A phenylalanine sits partway along a helix of ribonuclease BN from Metallosphaera tengchongensis, an aromatic ring among polar neighbours, with a methionine one turn further on. This helix and the loops near it form the site considered here, and the binder is a nanobody. All structures and binding outcomes below are computed predictions, with no affinity measurements behind them.

The target, which may be one domain of the full protein: MLNFDNMIWNKLVVYLDLRMKGKKVSFLNLGSSLGISDKSNKLNAIVFTISENENIDLNKVIEVLSFAKTMRIEALMAIVDKYGDITYYNLEEISLHK

The starting nanobody: QVQLVESGGGSVQPGESLRLSCQASGRDISIGPMAWYRQAPGKQRELVARIEPDGSATYGDSAWGRFTISRDNTRNTVYLQMTSLNVEDTAVYYCNGLIIDETPGYTARYYWGRGTQVTVSS

A model of the two together, with the target as the first chain:
């Protein structure tokens, strides 16, 4: 229950933050992920959302990176703290590539 | 509706070759990483070969030097060319891959085919 509540909370908090920054945001069917599109509705980034104290599931990270590589888009990680503050990081596939 | 459909399996003698095909069906899709796995009776499913969207390939130990994976993105198809087959290659071969439906929502899932039987016997 708490883990599912955190995932929903993380997605909503990040969704609202990106929308307030003027981004076109959608929910993706790839775990705890959001999509950012340009004004032509072309997807240009995927955002993996996670809580600051959550263990990172490597299989999910690999799925997000594979999605981004397939779509030729950027992959971001959004870390949500307990107060709803968000830090964004670029995901890199250096460790997965080699 | 997205599906992976394998073909090309069958019975052959040791030393012979087979070419397996896996086609992804659907409109407005992109094919991500694709792989062949196999499972012999009583054994765990093992990776045979994997191919990335850019065409780079990785092979499992059992396939190295004998099998070649390739892809045709215009036909949404992945192939496994198997040569120098031996009895130990007898297994059900499964296609697996990331398929992205680019309609709004961008559904992205790993799909498995139903498998195709390869039998190598004297």
């Amino acid at each position: 229950m708490l883990n599912f509540d955190n995932m929903i909370w993380n997605k909503l908090v990040v969704y609202l933050d990106l929308r307030m920054k003027g981004k076109k945001v959608s929910f993706l069917n790839l775990g705890s992920s959001l999509g950012i599109s340009d004004k032509s509705n072309k997807l240009n980034a995927i955002v993996f959302t996670i809580s600051e104290n959550e263990n990172i599931d490597l299989n999910k990270v690999i799925e997000v990176l594979s999605f981004a590589k397939t779509m030729r888009i950027e992959a971001l990680m959004a870390i949500v703290d307990k107060y709803g503050d968000i830090t964004y990081y670029n995901l890199e596939e250096i460790s997965l590539h080699k | 509706q997205v599906q992976l459909v394998e073909s090309g399996g069958g019975s052959v003698q040791p030393g012979e070759s087979l070419r397996l095909s896996c086609q992804a069906s659907g409109r407005d899709i992109s094919i991500g990483p694709m792989a062949w796995y196999r499972q012999a009776p009583g054994k765990q499913r093992e990776l045979v070969a994997r191919i990335e969207p850019d065409g780079s390939a990785t092979y499992g130990d059992s396939a190295w030097g004998r099998f070649t994976i390739s892809r045709d993105n215009t036909r949404n198809t992945v192939y496994l060319q198997m040569t120098s087959l031996n009895v130990e290659d007898t297994a059900v071969y499964y296609c697996n891959g990331l398929i992205i439906d680019e309609t709004p929502g961008y559904t992205a899932r790993y799909y498995w085919g139903r498998g195709t039987q390869v039998t190598v016997s004297s």

Residues are numbered sequentially along each chain, not by an antibody scheme. A script picks the mutations, and each mutant is built on the running best and compared with it. At first that is the starting nanobody, which the model cannot place on the target with confidence.

## Mutant 1: I100Q

I100Q is predicted to impair binding. It swaps a branched hydrocarbon in the binder's CDR3 loop for a polar amide. Neither version docks convincingly, so there are no contacts to explain the difference.

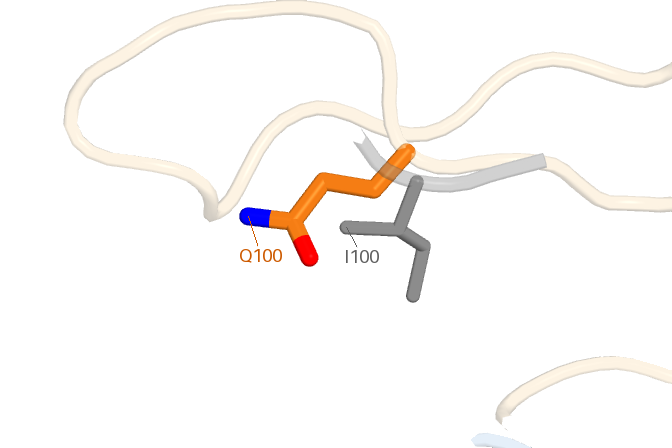
I100Q with the old binder laid onto the new pose, the old side chain gray and the new one orange; target residues, blue in these close-ups, are too distant to appear. Each close-up shows one of several predicted models, with close polar atoms joined by dashes; the text goes by what most predictions agree on, which may be fewer bonds.

## Mutant 2: G105T+Y106I

This pair comes out behind in the prediction. A flexible glycine and an aromatic tyrosine in CDR3 both become β-branched residues, which restrict the backbone. The binder's placement stays uncertain.

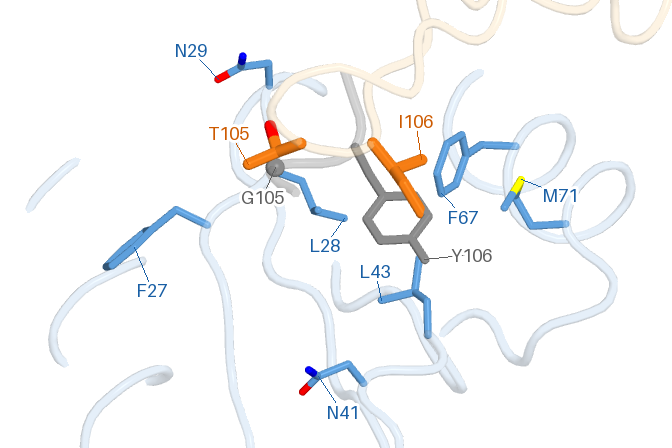
G105T+Y106I, with target residues including L28, N29, L43, F67 and M71.

## Mutant 3: G32N+Y106D

G32N+Y106D is expected to be a weaker binder. CDR1 gains an amide, and CDR3 trades a ring for a negative charge. Without a reliable pose, the loss has no structural explanation.

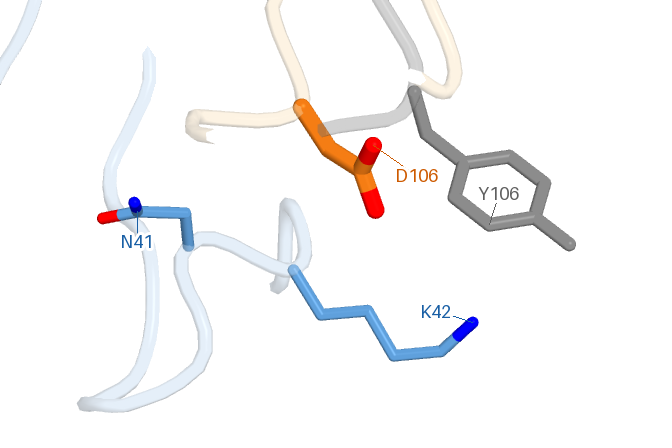
Y106D near target N41 and K42, with the old binder laid onto the new pose.

## Mutant 4: L98D+G105Y

The prediction puts L98D+G105Y behind the start. CDR3 loses a leucine to a short acid and gains a bulky ring in place of glycine, and still finds no definite position on the target.

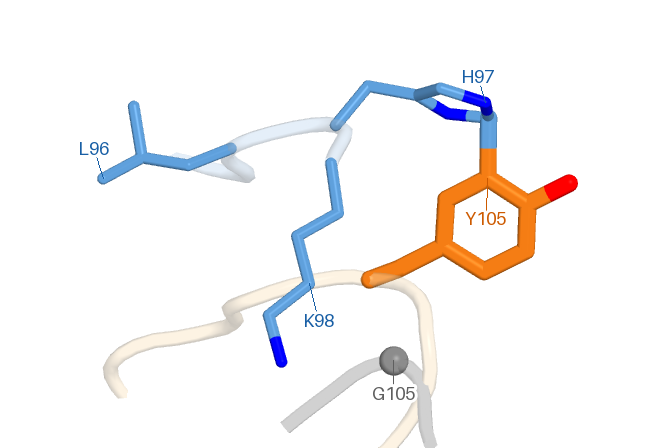
G105Y near target L96, H97 and K98, with the old binder laid onto the new pose.

## Mutant 5: A108G+Y110D

Together, these mutations are predicted to impair binding. Both strip nonpolar surface from CDR3, but the complex is too uncertain to show whether that is the cause.

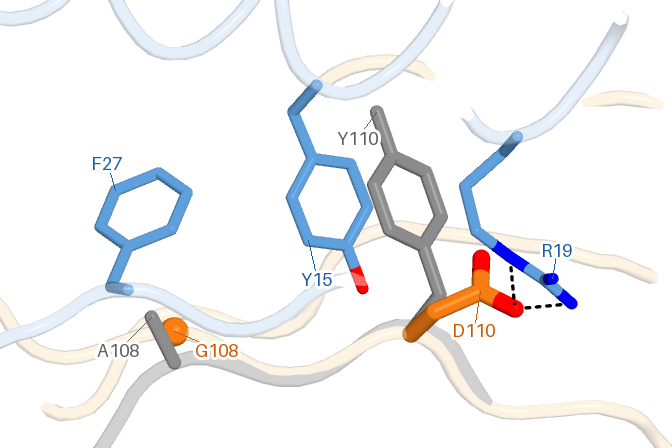
A108G+Y110D near target Y15, R19 and F27, with the old binder laid onto the new pose.

## Mutant 6: L98E+G105N

With L98E+G105N, the nanobody is expected to bind more weakly. CDR3 takes on an acid and an amide, and no trustworthy interface emerges.

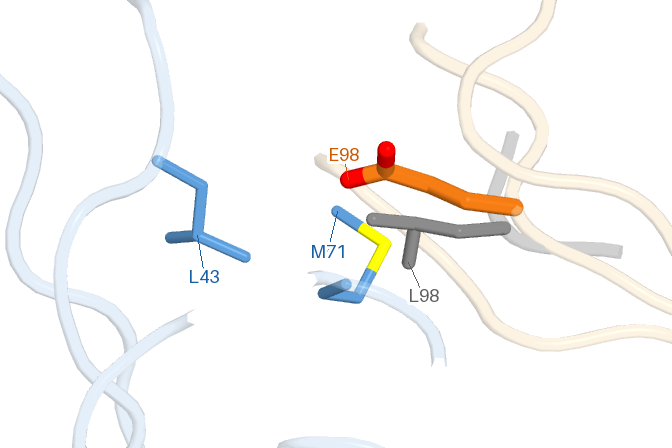
L98E near target L43 and M71, with the old binder laid onto the new pose.

## Mutant 7: Y106D+A108H

Y106D+A108H falls behind in the prediction. Aspartate replaces the CDR3 tyrosine, and an imidazole replaces a nearby methyl group. The docking remains unresolved, leaving no contacts to compare.

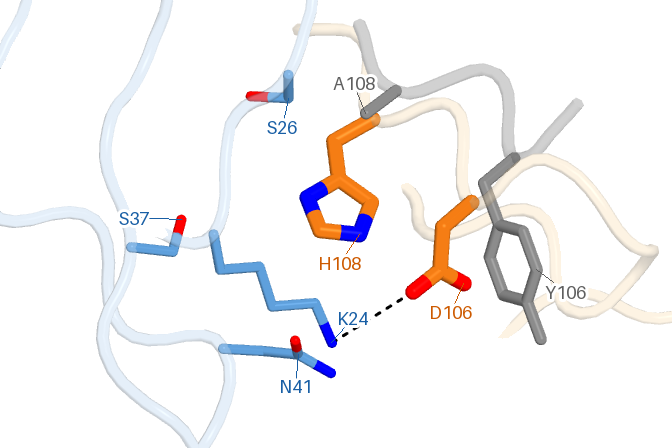
Y106D+A108H near target K24, S26, S37 and N41, with the old binder laid onto the new pose.

## Mutant 8: I100E

I100E is predicted to impair binding. Like glutamine, glutamate does worse than isoleucine at this CDR3 position. That hints at a preference for a nonpolar side chain, though there is no dependable pose to support the idea.

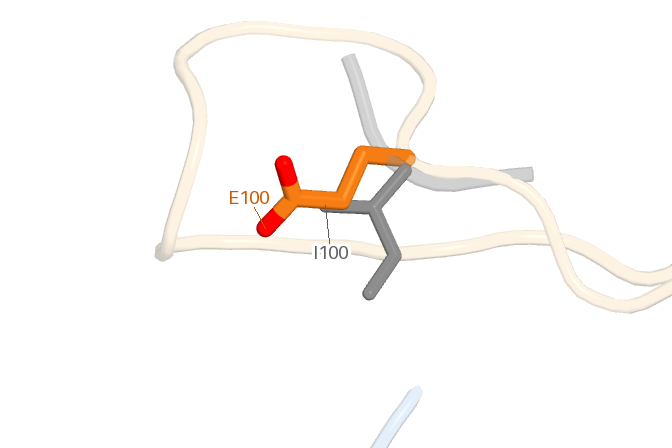
I100E with the old binder laid onto the new pose and no target residue close enough to draw.

## Mutant 9: P33G+T107H

P33G+T107H is expected to be a weaker binder. Glycine loosens the CDR1 backbone, while histidine adds bulk to CDR3. The model cannot settle on a placement, so the starting sequence remains the running best.

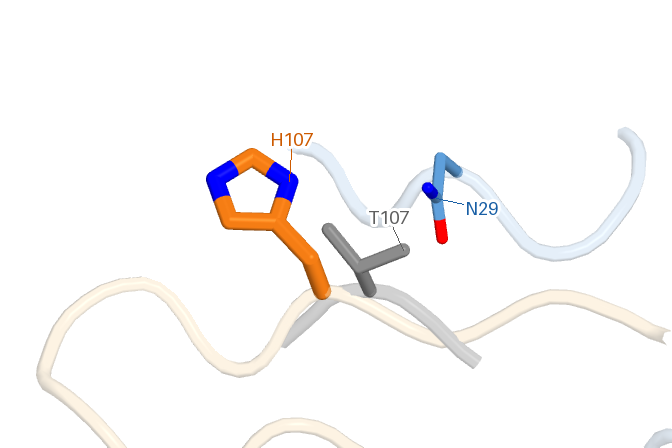
T107H beside target N29.

## Mutant 10: S30I+P33D

S30I+P33D is predicted to improve binding by a wide margin. The nanobody now has a credible pose, with both CDR1 mutations at the target helix. Binder I30 grazes target T70 and M71, and binder D33 forms a hydrogen bond with target S66.

The chemistry is plausible: isoleucine offers a nonpolar surface to methionine, and aspartate accepts a hydrogen bond from serine. Removing proline may also let the loop change shape. Since the mutations arrive together, neither can take the credit alone. Both carry forward in the new running best.

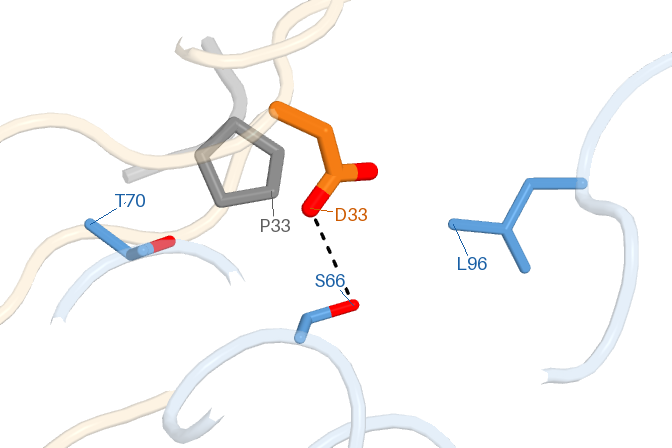
P33D with target S66, T70 and L96.

## Mutant 11: G32S+Y106W

This mutant comes out far behind in the prediction. In the running best, G32 in CDR1 just brushes target T70. Y106 in CDR3 rests against target L43, F67 and M71, and its backbone forms a hydrogen bond with that of target N29.

After the two mutations, the pose is no longer reliable. Both add bulk at the interface, so crowding is a reasonable guess, but either residue could be responsible.

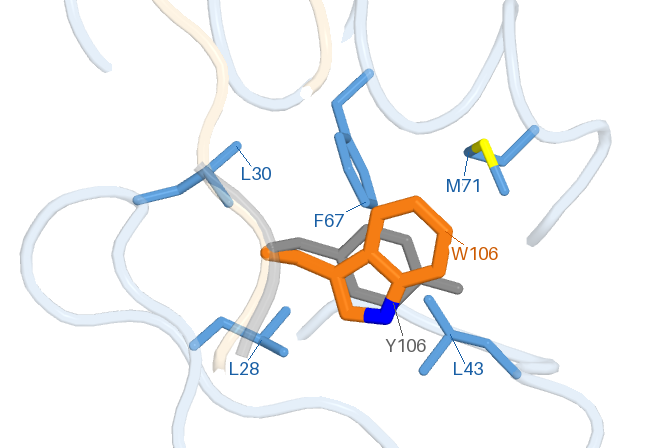
Y106W with target L28, L30, L43, F67 and M71.

## Mutant 12: L98F

L98F is expected to be a stronger binder. Leucine at this CDR3 position lies against target S66 alone, whereas phenylalanine also reaches E63 and F67. Elsewhere, binder I30 settles onto target M71, while binder P53 loses its contact with target T70.

The larger, flat ring probably helps by covering more of the helix and meeting the target's own phenylalanine. L98F joins S30I and P33D in the running best.

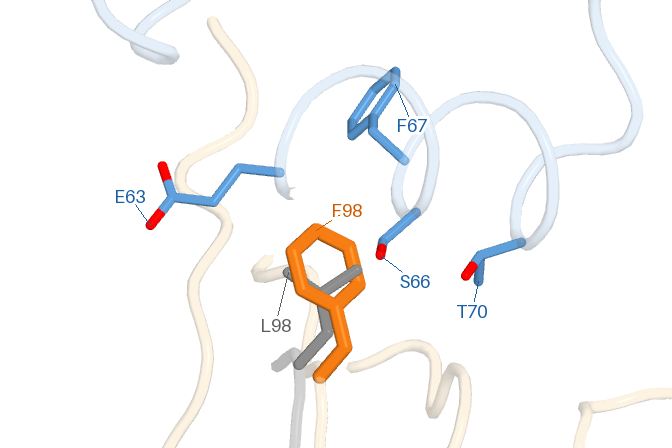
L98F with target E63, S66, F67 and T70.

## Mutant 13: E52A+I100L

The predicted binding of E52A+I100L is much weaker. Beforehand, E52 in CDR2 lies against target K69 and forms a salt bridge with it, while I100 in CDR3 nestles against target F67, T70 and M71. Afterwards, the model cannot place the binder with confidence.

Alanine removes both the charge and the reach of E52. Leucine is as greasy as isoleucine but branches at a different carbon, which can matter in a close fit. This pair does not separate the two effects.

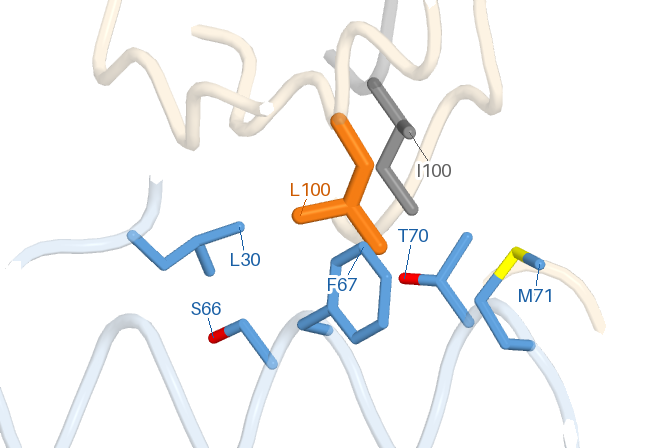
I100L laid onto the earlier design's pose, with target L30, S66, F67, T70 and M71.

## Mutant 14: Y106L

Y106L is predicted to impair binding. Tyrosine at this CDR3 position spans target L43, F67 and M71, but leucine keeps only F67. Binder I30 also comes away from target M71, and the backbone hydrogen bond that now joins binder G105 to target N29 is lost.

Being hydrophobic is apparently not enough here. The shorter side chain seems unable to cover the whole patch.

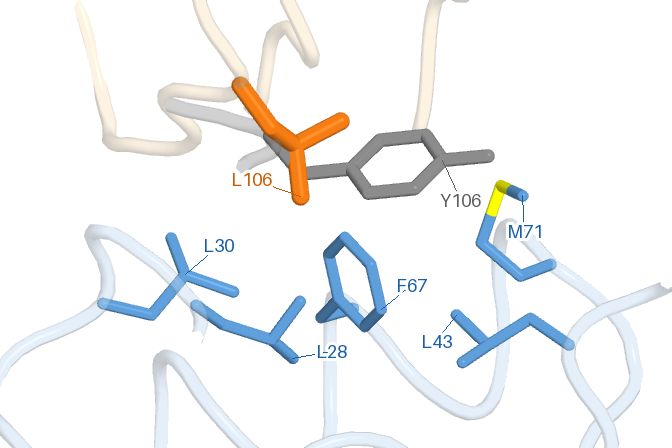
Y106L with target L28, L30, L43, F67 and M71.

## Mutant 15: I30H+G105E

I30H+G105E lands far behind in the prediction. Yet H30 in CDR1 still rests on target M71, and E105 in CDR3 keeps the backbone hydrogen bond to target N29. Nearby, binder Y106 picks up target L28, and binder A108 loses target L30.

These modest shifts do not explain so large a drop. Histidine may be a poorer partner for methionine, or the CDR3 loop may need glycine's flexibility. The running best keeps I30 and G105.

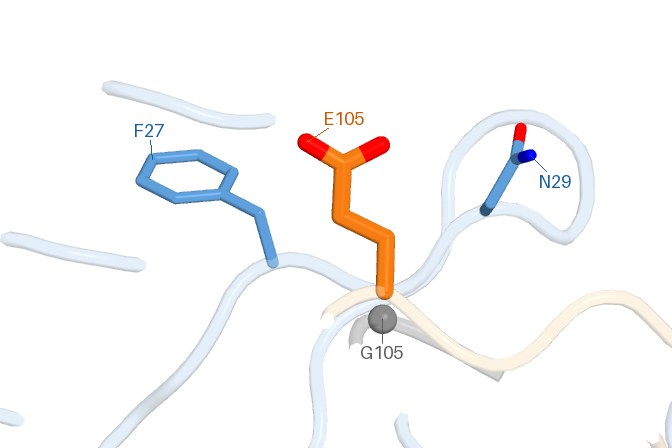
G105E with target F27 and N29.

## Mutant 16: Y106I

Y106I is expected to be a weaker binder. Isoleucine holds on to target F67 and gains L28, but gives up L43 and M71. The backbone hydrogen bond to target N29 moves from binder G105 to I106, and binder T107 now leans on N29 too.

The new contacts apparently do not make up for the old ones. Both aliphatic replacements lose L43 and M71, which suggests that the reach of the tyrosine ring matters.

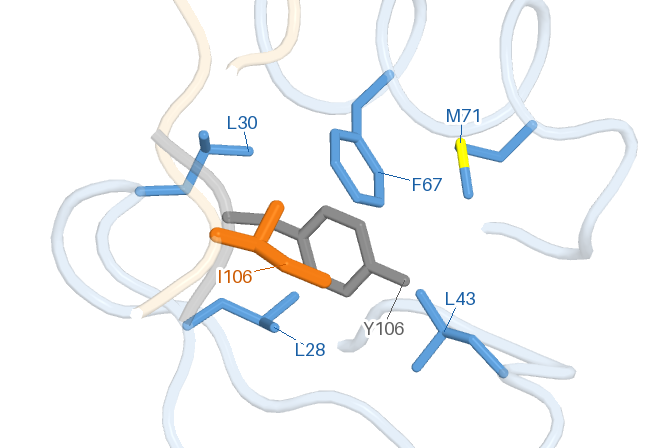
Y106I with target L28, L30, L43, F67 and M71.

## Mutant 17: E52Q

E52Q leaves predicted binding about the same. Glutamine has nearly the shape of glutamate but no charge, so the CDR2 salt bridge to target K69 disappears and only a glancing contact remains.

The salt bridge therefore seems to add little, as is common for ion pairs that compete with water. This casts suspicion on I100L in mutant 13, although alanine removes more of E52 than glutamine does. The running best keeps E52.

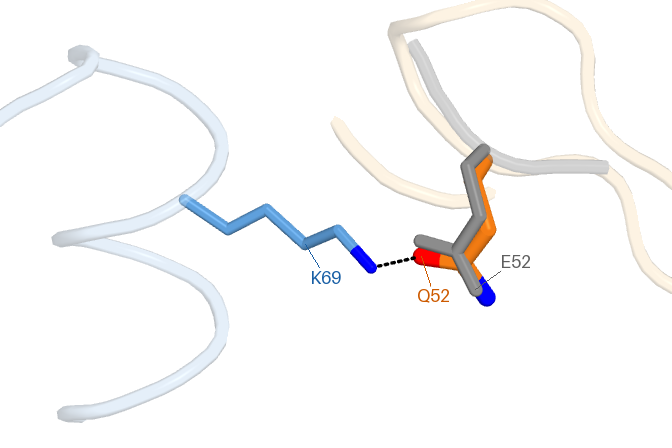
E52Q with target K69.

## Mutant 18: Y110D

Y110D is predicted to impair binding severely. The CDR3 tyrosine lies against target I62, S66 and H97, and forms hydrogen bonds with the last two. With aspartate in its place, the model loses confidence in the pose altogether.

Tyrosine supplies a broad ring and a polar tip in one residue. Aspartate is probably too short to do either job here, and its charge may be unwelcome near target E63.

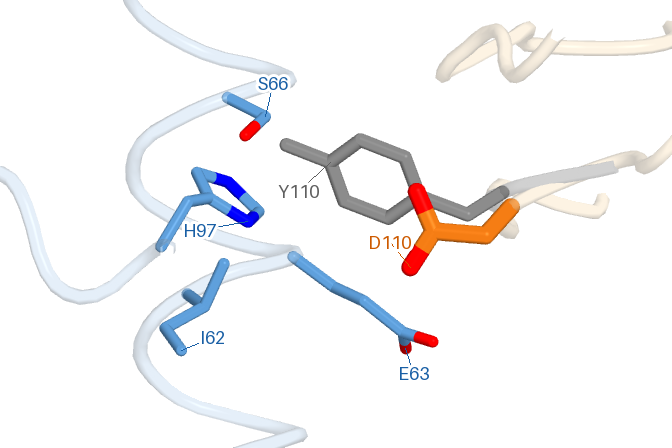
Y110D laid onto the earlier design's pose, with target I62, E63, S66 and H97.

## Mutant 19: T107I+R109N

T107I+R109N is expected to be a much weaker binder. In CDR3, I107 presses against target N29, which threonine only skims, and N109 stays in marginal contact with target E63, as arginine does. Between them, binder A108 loses its contact with target L30.

The visible changes are small for such a loss. Removing a positive charge near E63 may contribute, as may a shift in the loop. Mutant 15 also loses the contact between A108 and L30, but neither mutant isolates its importance.

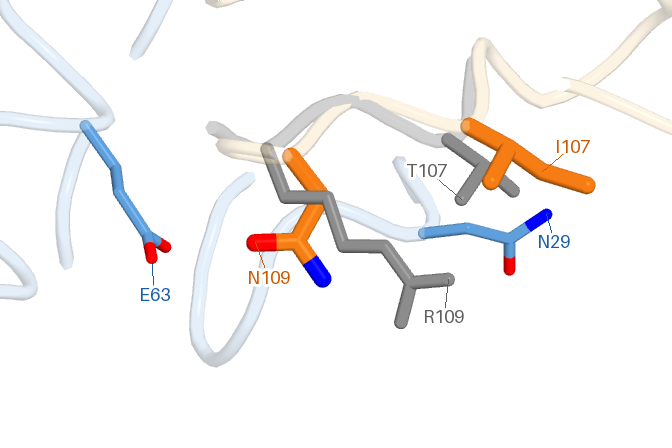
T107I+R109N with target N29 and E63.

## What this target wants

The best design overall is mutant 12, which carries S30I+P33D+L98F. It comes out far ahead of the start in the prediction, and its modelled interface is moderately confident.

Its sequence: QVQLVESGGGSVQPGESLRLSCQASGRDIIIGDMAWYRQAPGKQRELVARIEPDGSATYGDSAWGRFTISRDNTRNTVYLQMTSLNVEDTAVYYCNGFIIDETPGYTARYYWGRGTQVTVSS

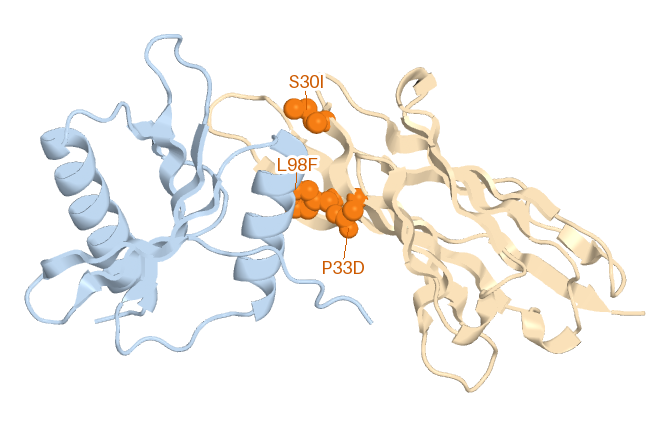
The whole final complex, with the target pale blue, the binder pale orange and the side chains that differ from the start as orange spheres.

The predictions favor a binder whose CDR3 surrounds target F67 with nonpolar side chains. Binder F98, I100, Y106 and A108 all touch that ring. Position 98 does better with phenylalanine than leucine, and position 106 does better with tyrosine, which also reaches target L43 and M71, than with leucine or isoleucine. Isoleucine remains the best-supported choice at 100. At 110, tyrosine provides both packing and hydrogen bonds to target S66 and H97.

In CDR1, the predictions favor I30 and D33 as a pair, with I30 resting on target M71. Binder G105 ties the CDR3 backbone to target N29. Binder R50 in CDR2 hydrogen-bonds to target H97 and framework L47 meets target K98, though neither is varied here. Position 52 accepts glutamine about as well as glutamate, so its charge looks optional.

The changes to avoid, on these predictions, are smaller aliphatic residues at 106, aspartate at 110 and polar residues at 100, the last judged only on the starting sequence. Paired changes that add bulk at 32 and 106, or that alter 105, 107 and 109 around the CDR3 contacts, also fare poorly, although the individual culprits remain unknown.